User: The target is a 5'-methylthioadenosine nucleosidase from Pseudomonadota: MSNQPITPGNTLIVVALEDELPEYMVPGWKVVYTGVGKVNAAIAATEAVLEARPAHLINYGTAGTLNPEITGLNRVSYIVQRDMDVRPLGFKLGHTPFDTINHIDLSGTGVSLGTGDHFVTTPPELITDIVDMEAYALAKVAKSFECDLQCWKYISDNADDNAADQWAENVAKGAHAFVEQVITPLKNETYRSF

The starting design is an 83-residue minibinder: QSLSEEEAREAFREFFALAKRFLRSPDGSDEQEELREELRETIREILLNYSDDLSSRQVQMVKKVYRAYFADDDDEEIRRLLR

Predicted starting complex, target first:
Amino acid sequence: MSNQPITPGNTLIVVALEDELPEYMVPGWKVVYTGVGKVNAAIAATEAVLEARPAHLINYGTAGTLNPEITGLNRVSYIVQRDMDVRPLGFKLGHTPFDTINHIDLSGTGVSLGTGDHFVTTPPELITDIVDMEAYALAKVAKSFECDLQCWKYISDNADDNAADQWAENVAKGAHAFVEQVITPLKNETYRSF
Amino acid sequence: QSLSEEEAREAFREFFALAKRFLRSPDGSDEQEELREELRETIREILLNYSDDLSSRQVQMVKKVYRAYFADDDDEEIRRLLR
Repeated sequence: MSNQPITPGNTLIVVALEDELPEYMVPGWKVVYTGVGKVNAAIAATEAVLEARPAHLINYGTAGTLNPEITGLNRVSYIVQRDMDVRPLGFKLGHTPFDTINHIDLSGTGVSLGTGDHFVTTPPELITDIVDMEAYALAKVAKSFECDLQCWKYISDNADDNAADQWAENVAKGAHAFVEQVITPLKNETYRSF
Repeated sequence: QSLSEEEAREAFREFFALAKRFLRSPDGSDEQEELREELRETIREILLNYSDDLSSRQVQMVKKVYRAYFADDDDEEIRRLLR
């Protein structure tokens, strides 16, 4: 169900923290702030989707990069859960036992993303371009409710032992790029359609 | 920059690309099995030939992938290098 155009009326913007994208920067759009981590993201996104019944979700947030060639604002095309580890019972790393979905592909060309509930400062065992703490949960919600999902991440840190300081310095710096590169073009398309 | 350092960087870039392709490959496919073997050989080449020319973080990444995907290998030469 990806044939509906993205409009403010059929779309939720989903962000973990207001510091990443202050609401005033996207006037006319509905923003849902989930908090940090997969549990908070799943709860808040499910409640918002049930209430608004959107056709589209747009996730924005910050991410650490494991790939030194990745900088700035990036679209995500592949999401895996990097921290689900039930290997002692014979399940593969990243696979939730008894789930039929073990990774999520998104439309468009983009980077790979590993989601987990820890802030990465040393390399994880699952190698993706970038890492975050919410996107896999949001993607599972979108898939469960048949919403189209776009996921955009601004690189705030290098996922190394300097990552916490870098994130604190850079957490707000991607909002302008997201508005200029993603939101403004969508508003222009909507306006021209009328 | 020496030729050895340049070779090490290219080997690491190949490793990263293979690790990503392997992660995305369909379980049980011929593609996955081919990528698994390429990844194993690339990791061995890096650990045996290029670890001194890579950063400790890059070497740590290589070792972590080996432990994650090849934990059941009985390659004692590589296991010694993982210490």

How does it sit?

Reply: Nothing here is measured in a lab: the structures are computed, and each effect is judged by how a model rates the predicted interface. The binder lays helices 1 and 3 against target loops, chiefly Leu66 to Glu69 and Pro123 to Asp129. Helix 1 also reaches the target's Tyr78.

User: Binder Asp27, in a loop, packs against target Lys92 and forms a salt bridge with it. What does D27N do?

Reply: The design ranks about the same, so the start remains the template. Asn27 hydrogen-bonds to Lys92, which suggests a neutral polar partner is enough.

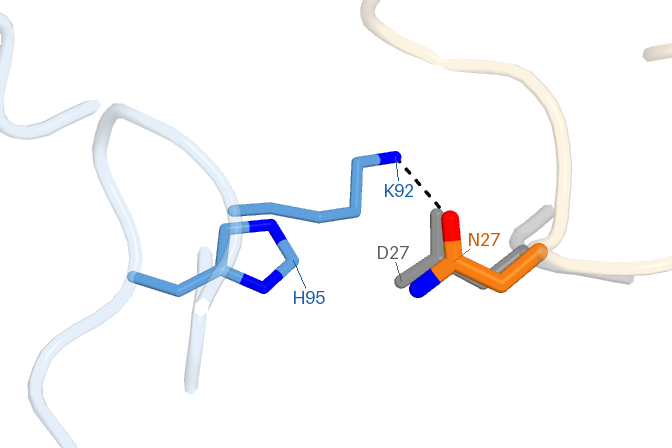
D27N near target Lys92 and His95, with the old side chain gray, the new one orange and target residues blue. Only one of the repeated predictions is pictured each time, with dashes for its possible hydrogen bonds; a bond that most other predictions lack is treated as absent in the text.

User: Phe16, on binder helix 1, lies against the target's Leu66, Asn67, Ile127, Thr128 and Asp129. How does F16L fare?

Reply: It ranks far lower, and the model cannot place the binder reliably. Leucine is hydrophobic too, but probably lacks the broad face needed to span both loops.

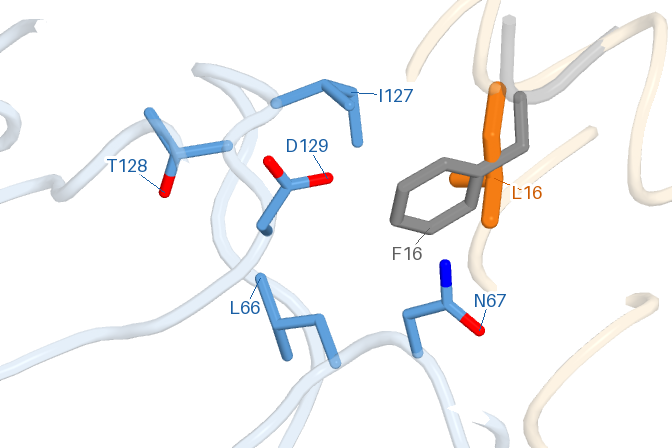
F16L with target Leu66, Asn67 and Ile127 to Asp129.

User: On helix 3, binder Arg57 touches target Pro123 and Asp160 and hydrogen-bonds to the backbone of Asn158 and Ala159. What about R57I?

Reply: That design ranks lower, with no dependable binding mode. A short, branched side chain may be unable to reach across this patch.

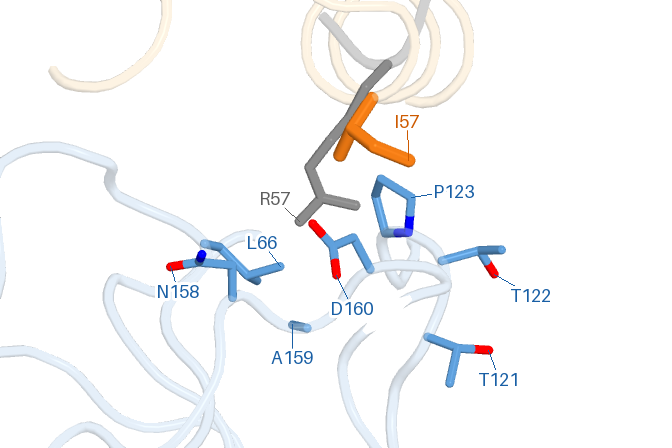
R57I with target residues including Pro123 and Asn158 to Asp160.

User: Also on helix 3, Met61 rests on target Pro123 and Val65 on target Ile127. What happens with M61Q and V65A together?

Reply: The pair ranks higher and becomes the template. Gln61 keeps Pro123 and adds a hydrogen bond to the target's Leu66 backbone, while Ala65 still touches Ile127. The binder's Phe15 and Tyr69 also reach Ile127, though its Arg57 leaves Asp160. The new bond may help, but this design cannot separate the changes.

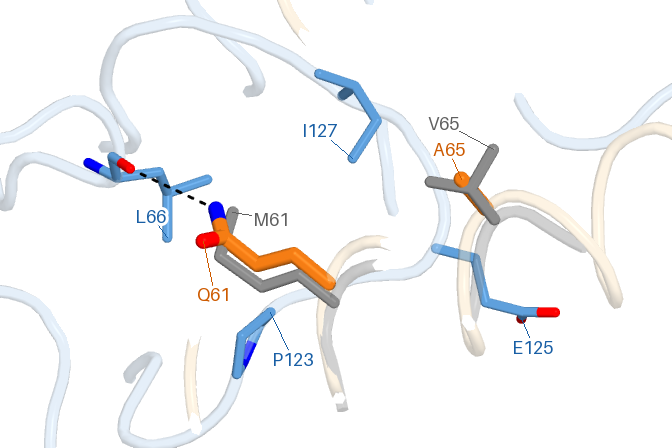
M61Q and V65A with target Leu66, Pro123, Glu125 and Ile127.

User: And F16R with Q60E? Binder Phe16 spans the two loops, and Gln60 on helix 3 touches target Pro123.

Reply: This ranks far lower. Arg16 trades the ring's packing for a hydrogen bond to the target's Thr128 backbone, and Glu60 only grazes Thr122 and Pro123. Given F16L, I suspect the lost ring, though both changes could contribute.

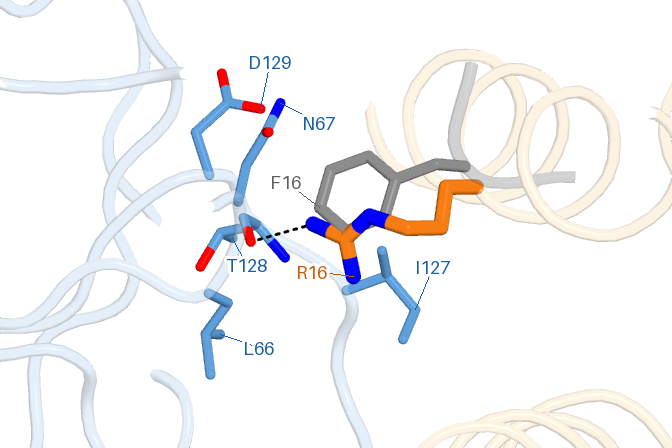
F16R with target Leu66, Asn67 and Ile127 to Asp129.

User: Lys20 on helix 1 makes a salt bridge with target Asp129, and binder Ala65 meets Ile127. How about K20R plus A65D?

Reply: The design ranks far lower, and its placement is uncertain. Arginine keeps the positive charge, whereas aspartate would put a charge against hydrophobic Ile127. That is a plausible cause, but neither change is isolated.

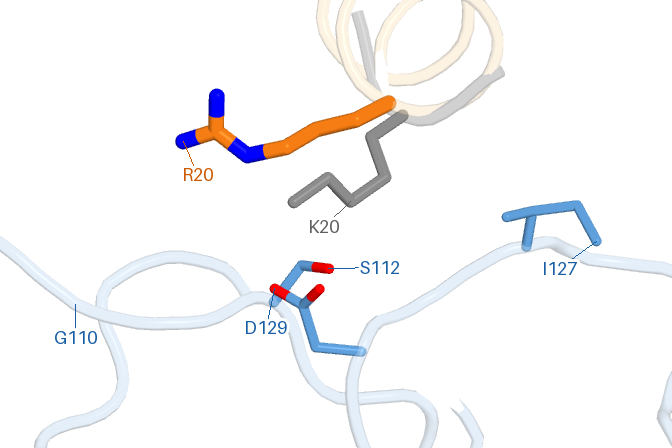
K20R, laid onto the earlier design's pose, with target Ser112, Ile127 and Asp129.

User: In the template, Arg57 still touches target Pro123 and bonds to the Asn158 and Ala159 backbone. What comes of R57F?

Reply: It ranks higher and is carried forward. Phe57 gives up those bonds but packs against the target's Leu66, Thr122, Pro123, Ala159 and Asp160, and binder Lys64 now packs on Pro123. Since isoleucine ranks lower here, reach and shape probably matter more than hydrophobicity alone.

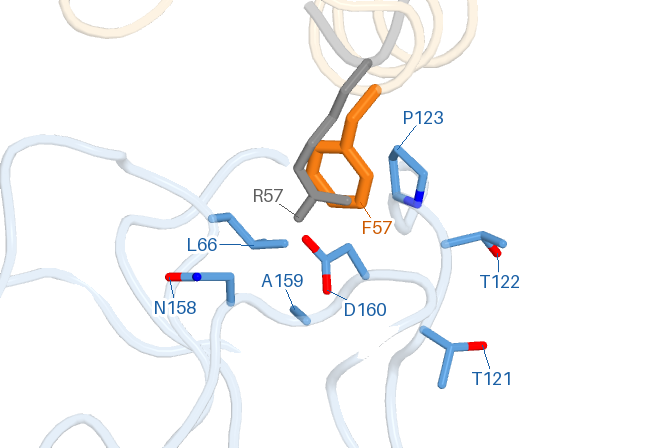
R57F with target residues including Leu66, Pro123 and Ala159.

User: What about F16H with Q32Y? Phe16 still covers both loops, while Gln32, on binder helix 2, just brushes target Lys92.

Reply: Together they rank lower. His16 packs on the target's Leu66 and Asn67 and bonds to the Leu66 backbone, but lets go of Ile127 through Asp129. Tyr32 finds no lasting contact. The smaller, more polar ring seems to serve only one loop, although Tyr32 may share the blame.

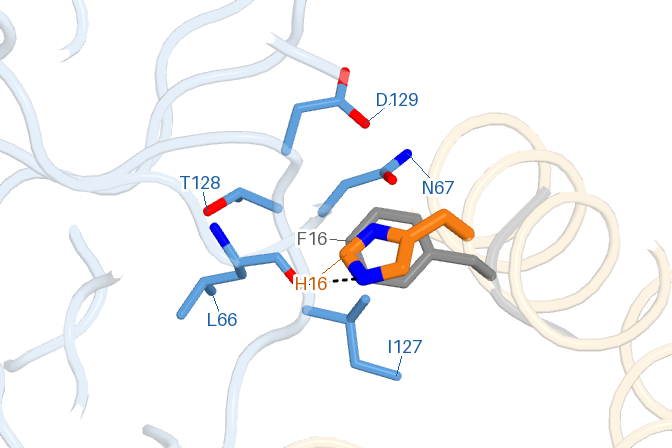
F16H with target Leu66, Asn67 and Ile127 to Asp129.

User: Binder Gln61 bonds to the target's Leu66 backbone and touches Pro123. What if Q61M restores methionine?

Reply: The result ranks lower. Met61 packs on Pro123 and Ile127 but cannot make that hydrogen bond, and binder Phe15 and Ala65 lose Ile127. This supports a real contribution from glutamine's amide.

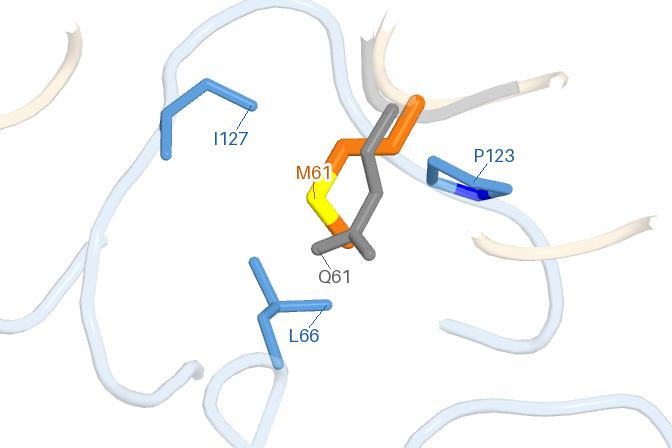
Q61M with target Leu66, Pro123 and Ile127.

User: And A65V, restoring valine where binder Ala65 touches target Ile127?

Reply: It ranks lower, so the template keeps alanine. Val65 still meets Ile127, but binder Phe15 loses that residue, Leu23 loses target Tyr78, and Tyr69 loses target Leu126. Despite new contacts from binder Phe12 and Lys64, the extra bulk may shift the helices unfavorably in this setting.

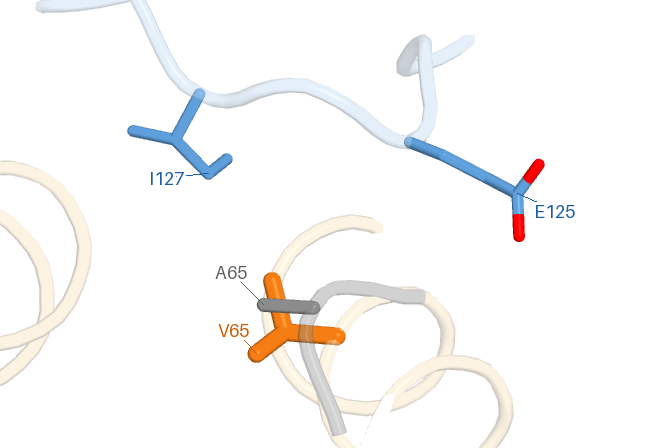
A65V with target Glu125 and Ile127.

User: Binder Gln60 rests on target Pro123. What does Q60E do alone?

Reply: The ranking barely moves, and the template stays. Glu60 also packs on Pro123, so the charge seems tolerated. That points to F16R as the problem in the earlier pair, though the template has since changed.

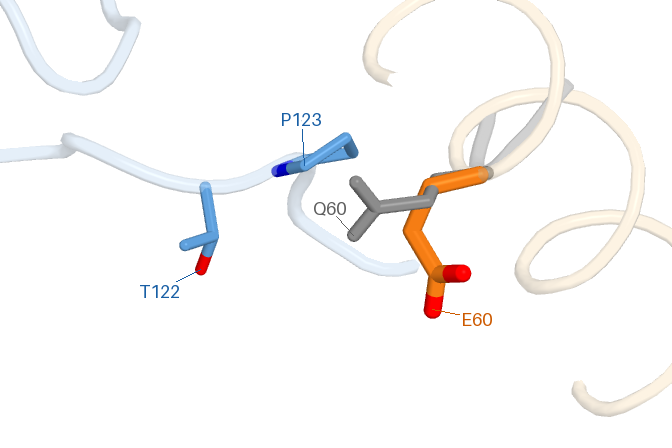
Q60E with target Thr122 and Pro123.

User: Lys64 on helix 3 packs on target Pro123 and hydrogen-bonds to its backbone. How does K64Y compare?

Reply: It ranks lower. Tyr64 keeps the packing but loses the bond, and binder Tyr69 gains contact with Ile127. Lysine's flexible chain probably reaches the backbone carbonyl more easily than a rigid ring can.

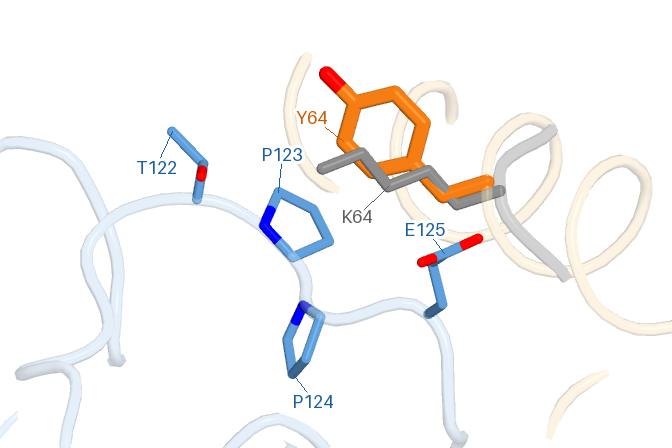
K64Y with target Thr122 to Glu125.

User: Phe15, on binder helix 1, touches target Ile127. What about F15P?

Reply: That ranks far lower, with no trustworthy placement. Proline lacks the backbone NH a helix needs, so it likely distorts helix 1 right beside Phe16. This may say more about the fold than about Phe15's contact.

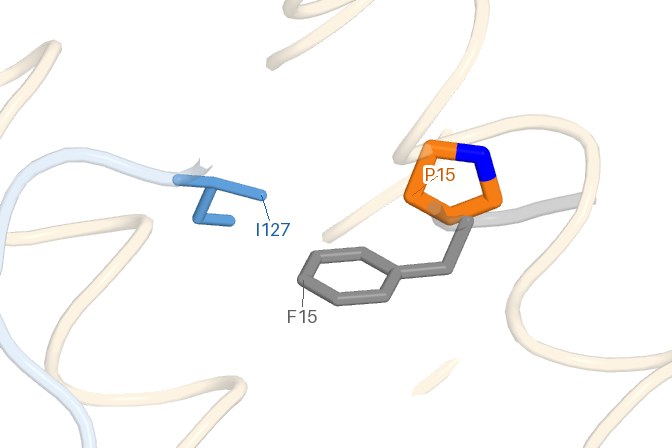
F15P with target Ile127.

User: Leu23 on helix 1 packs on target Tyr78, and binder Gln61 engages Leu66 and Pro123. What follows from L23A with Q61A?

Reply: The design ranks far lower. Ala23 hardly reaches the target's Lys92 and Leu126, and Ala61 keeps only Pro123. Binder Lys64, Ala65 and Tyr69 lose packing too. Shortening both side chains probably loosens both helices' hold, though their shares are unknown.

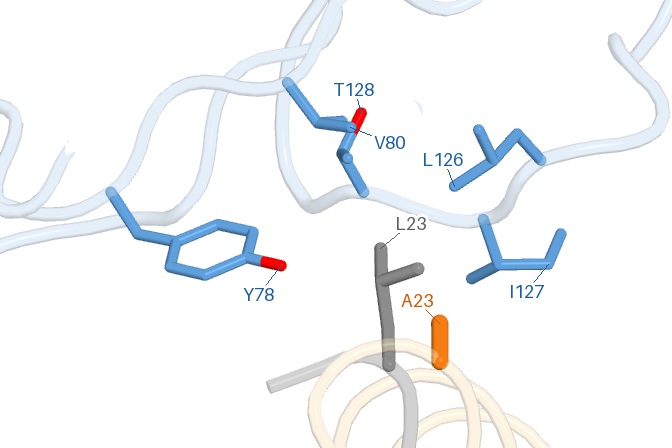
L23A with target Tyr78, Val80 and Leu126 to Thr128.

User: And L23Q with A65V, where binder Leu23 meets target Tyr78 and Ala65 meets Ile127?

Reply: This combination ranks higher and becomes the template. Gln23 leaves Tyr78, packs on target Leu126 and hydrogen-bonds to the backbone of Glu125 and Ile127, while its own backbone bonds to Lys92. Val65 stays on Ile127, and binder Arg24 gains a bond to target Ser112 but loses its salt bridge to Asp105. Because A65V alone ranks lower, Gln23's bonds likely drive the gain, either by themselves or in a fit that also suits valine.

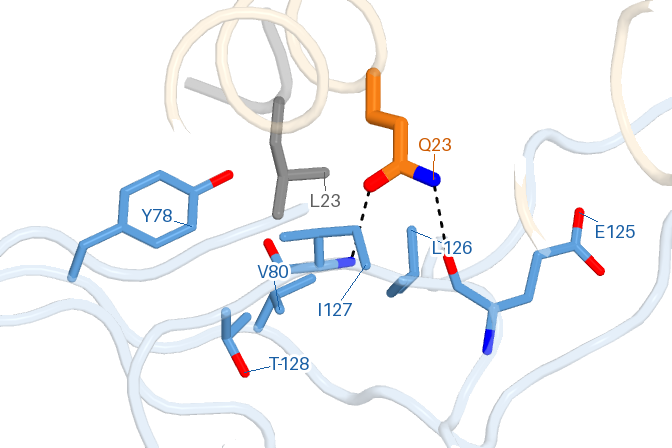
L23Q with target Tyr78, Val80 and Glu125 to Thr128.

User: Which design is best overall?

Reply: That one, which differs from the start by L23Q, R57F and M61Q: QSLSEEEAREAFREFFALAKRFQRSPDGSDEQEELREELRETIREILLNYSDDLSSFQVQQVKKVYRAYFADDDDEEIRRLLR

It ranks far higher than the start, and its interface is predicted with confidence.

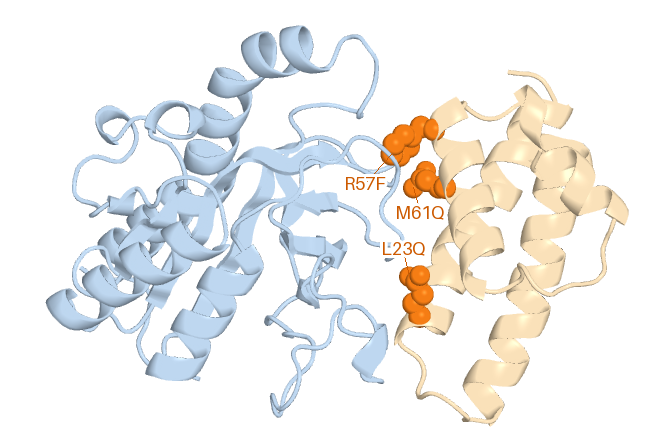
The final complex, with the target pale blue, the binder pale orange and side chains that differ from the start as orange spheres.

User: So what does this target want from a binder?

Reply: The predictions favor phenylalanine at binder position 16, bridging the target's Leu66 and Ile127 loops, and another at 57, against Leu66, Pro123 and Ala159. They also favor polar side chains that reach the target's exposed backbone: Gln61 for Leu66 and, so far seen only with Val65, Gln23 for Glu125 and Ile127. Lysine is preferred over tyrosine at 64. Position 65 suits a small nonpolar residue against Ile127, with the better size apparently depending on the rest of the interface.

Binder Arg13, Lys20 and Asp27 make salt bridges to target Glu69, Asp129 and Lys92, though 27 also accepts asparagine, and 60 accepts glutamate. The predictions argue against replacing Phe16, putting isoleucine at 57 or proline within helix 1, trimming both 23 and 61 to alanine and, less certainly, placing a charge at 65.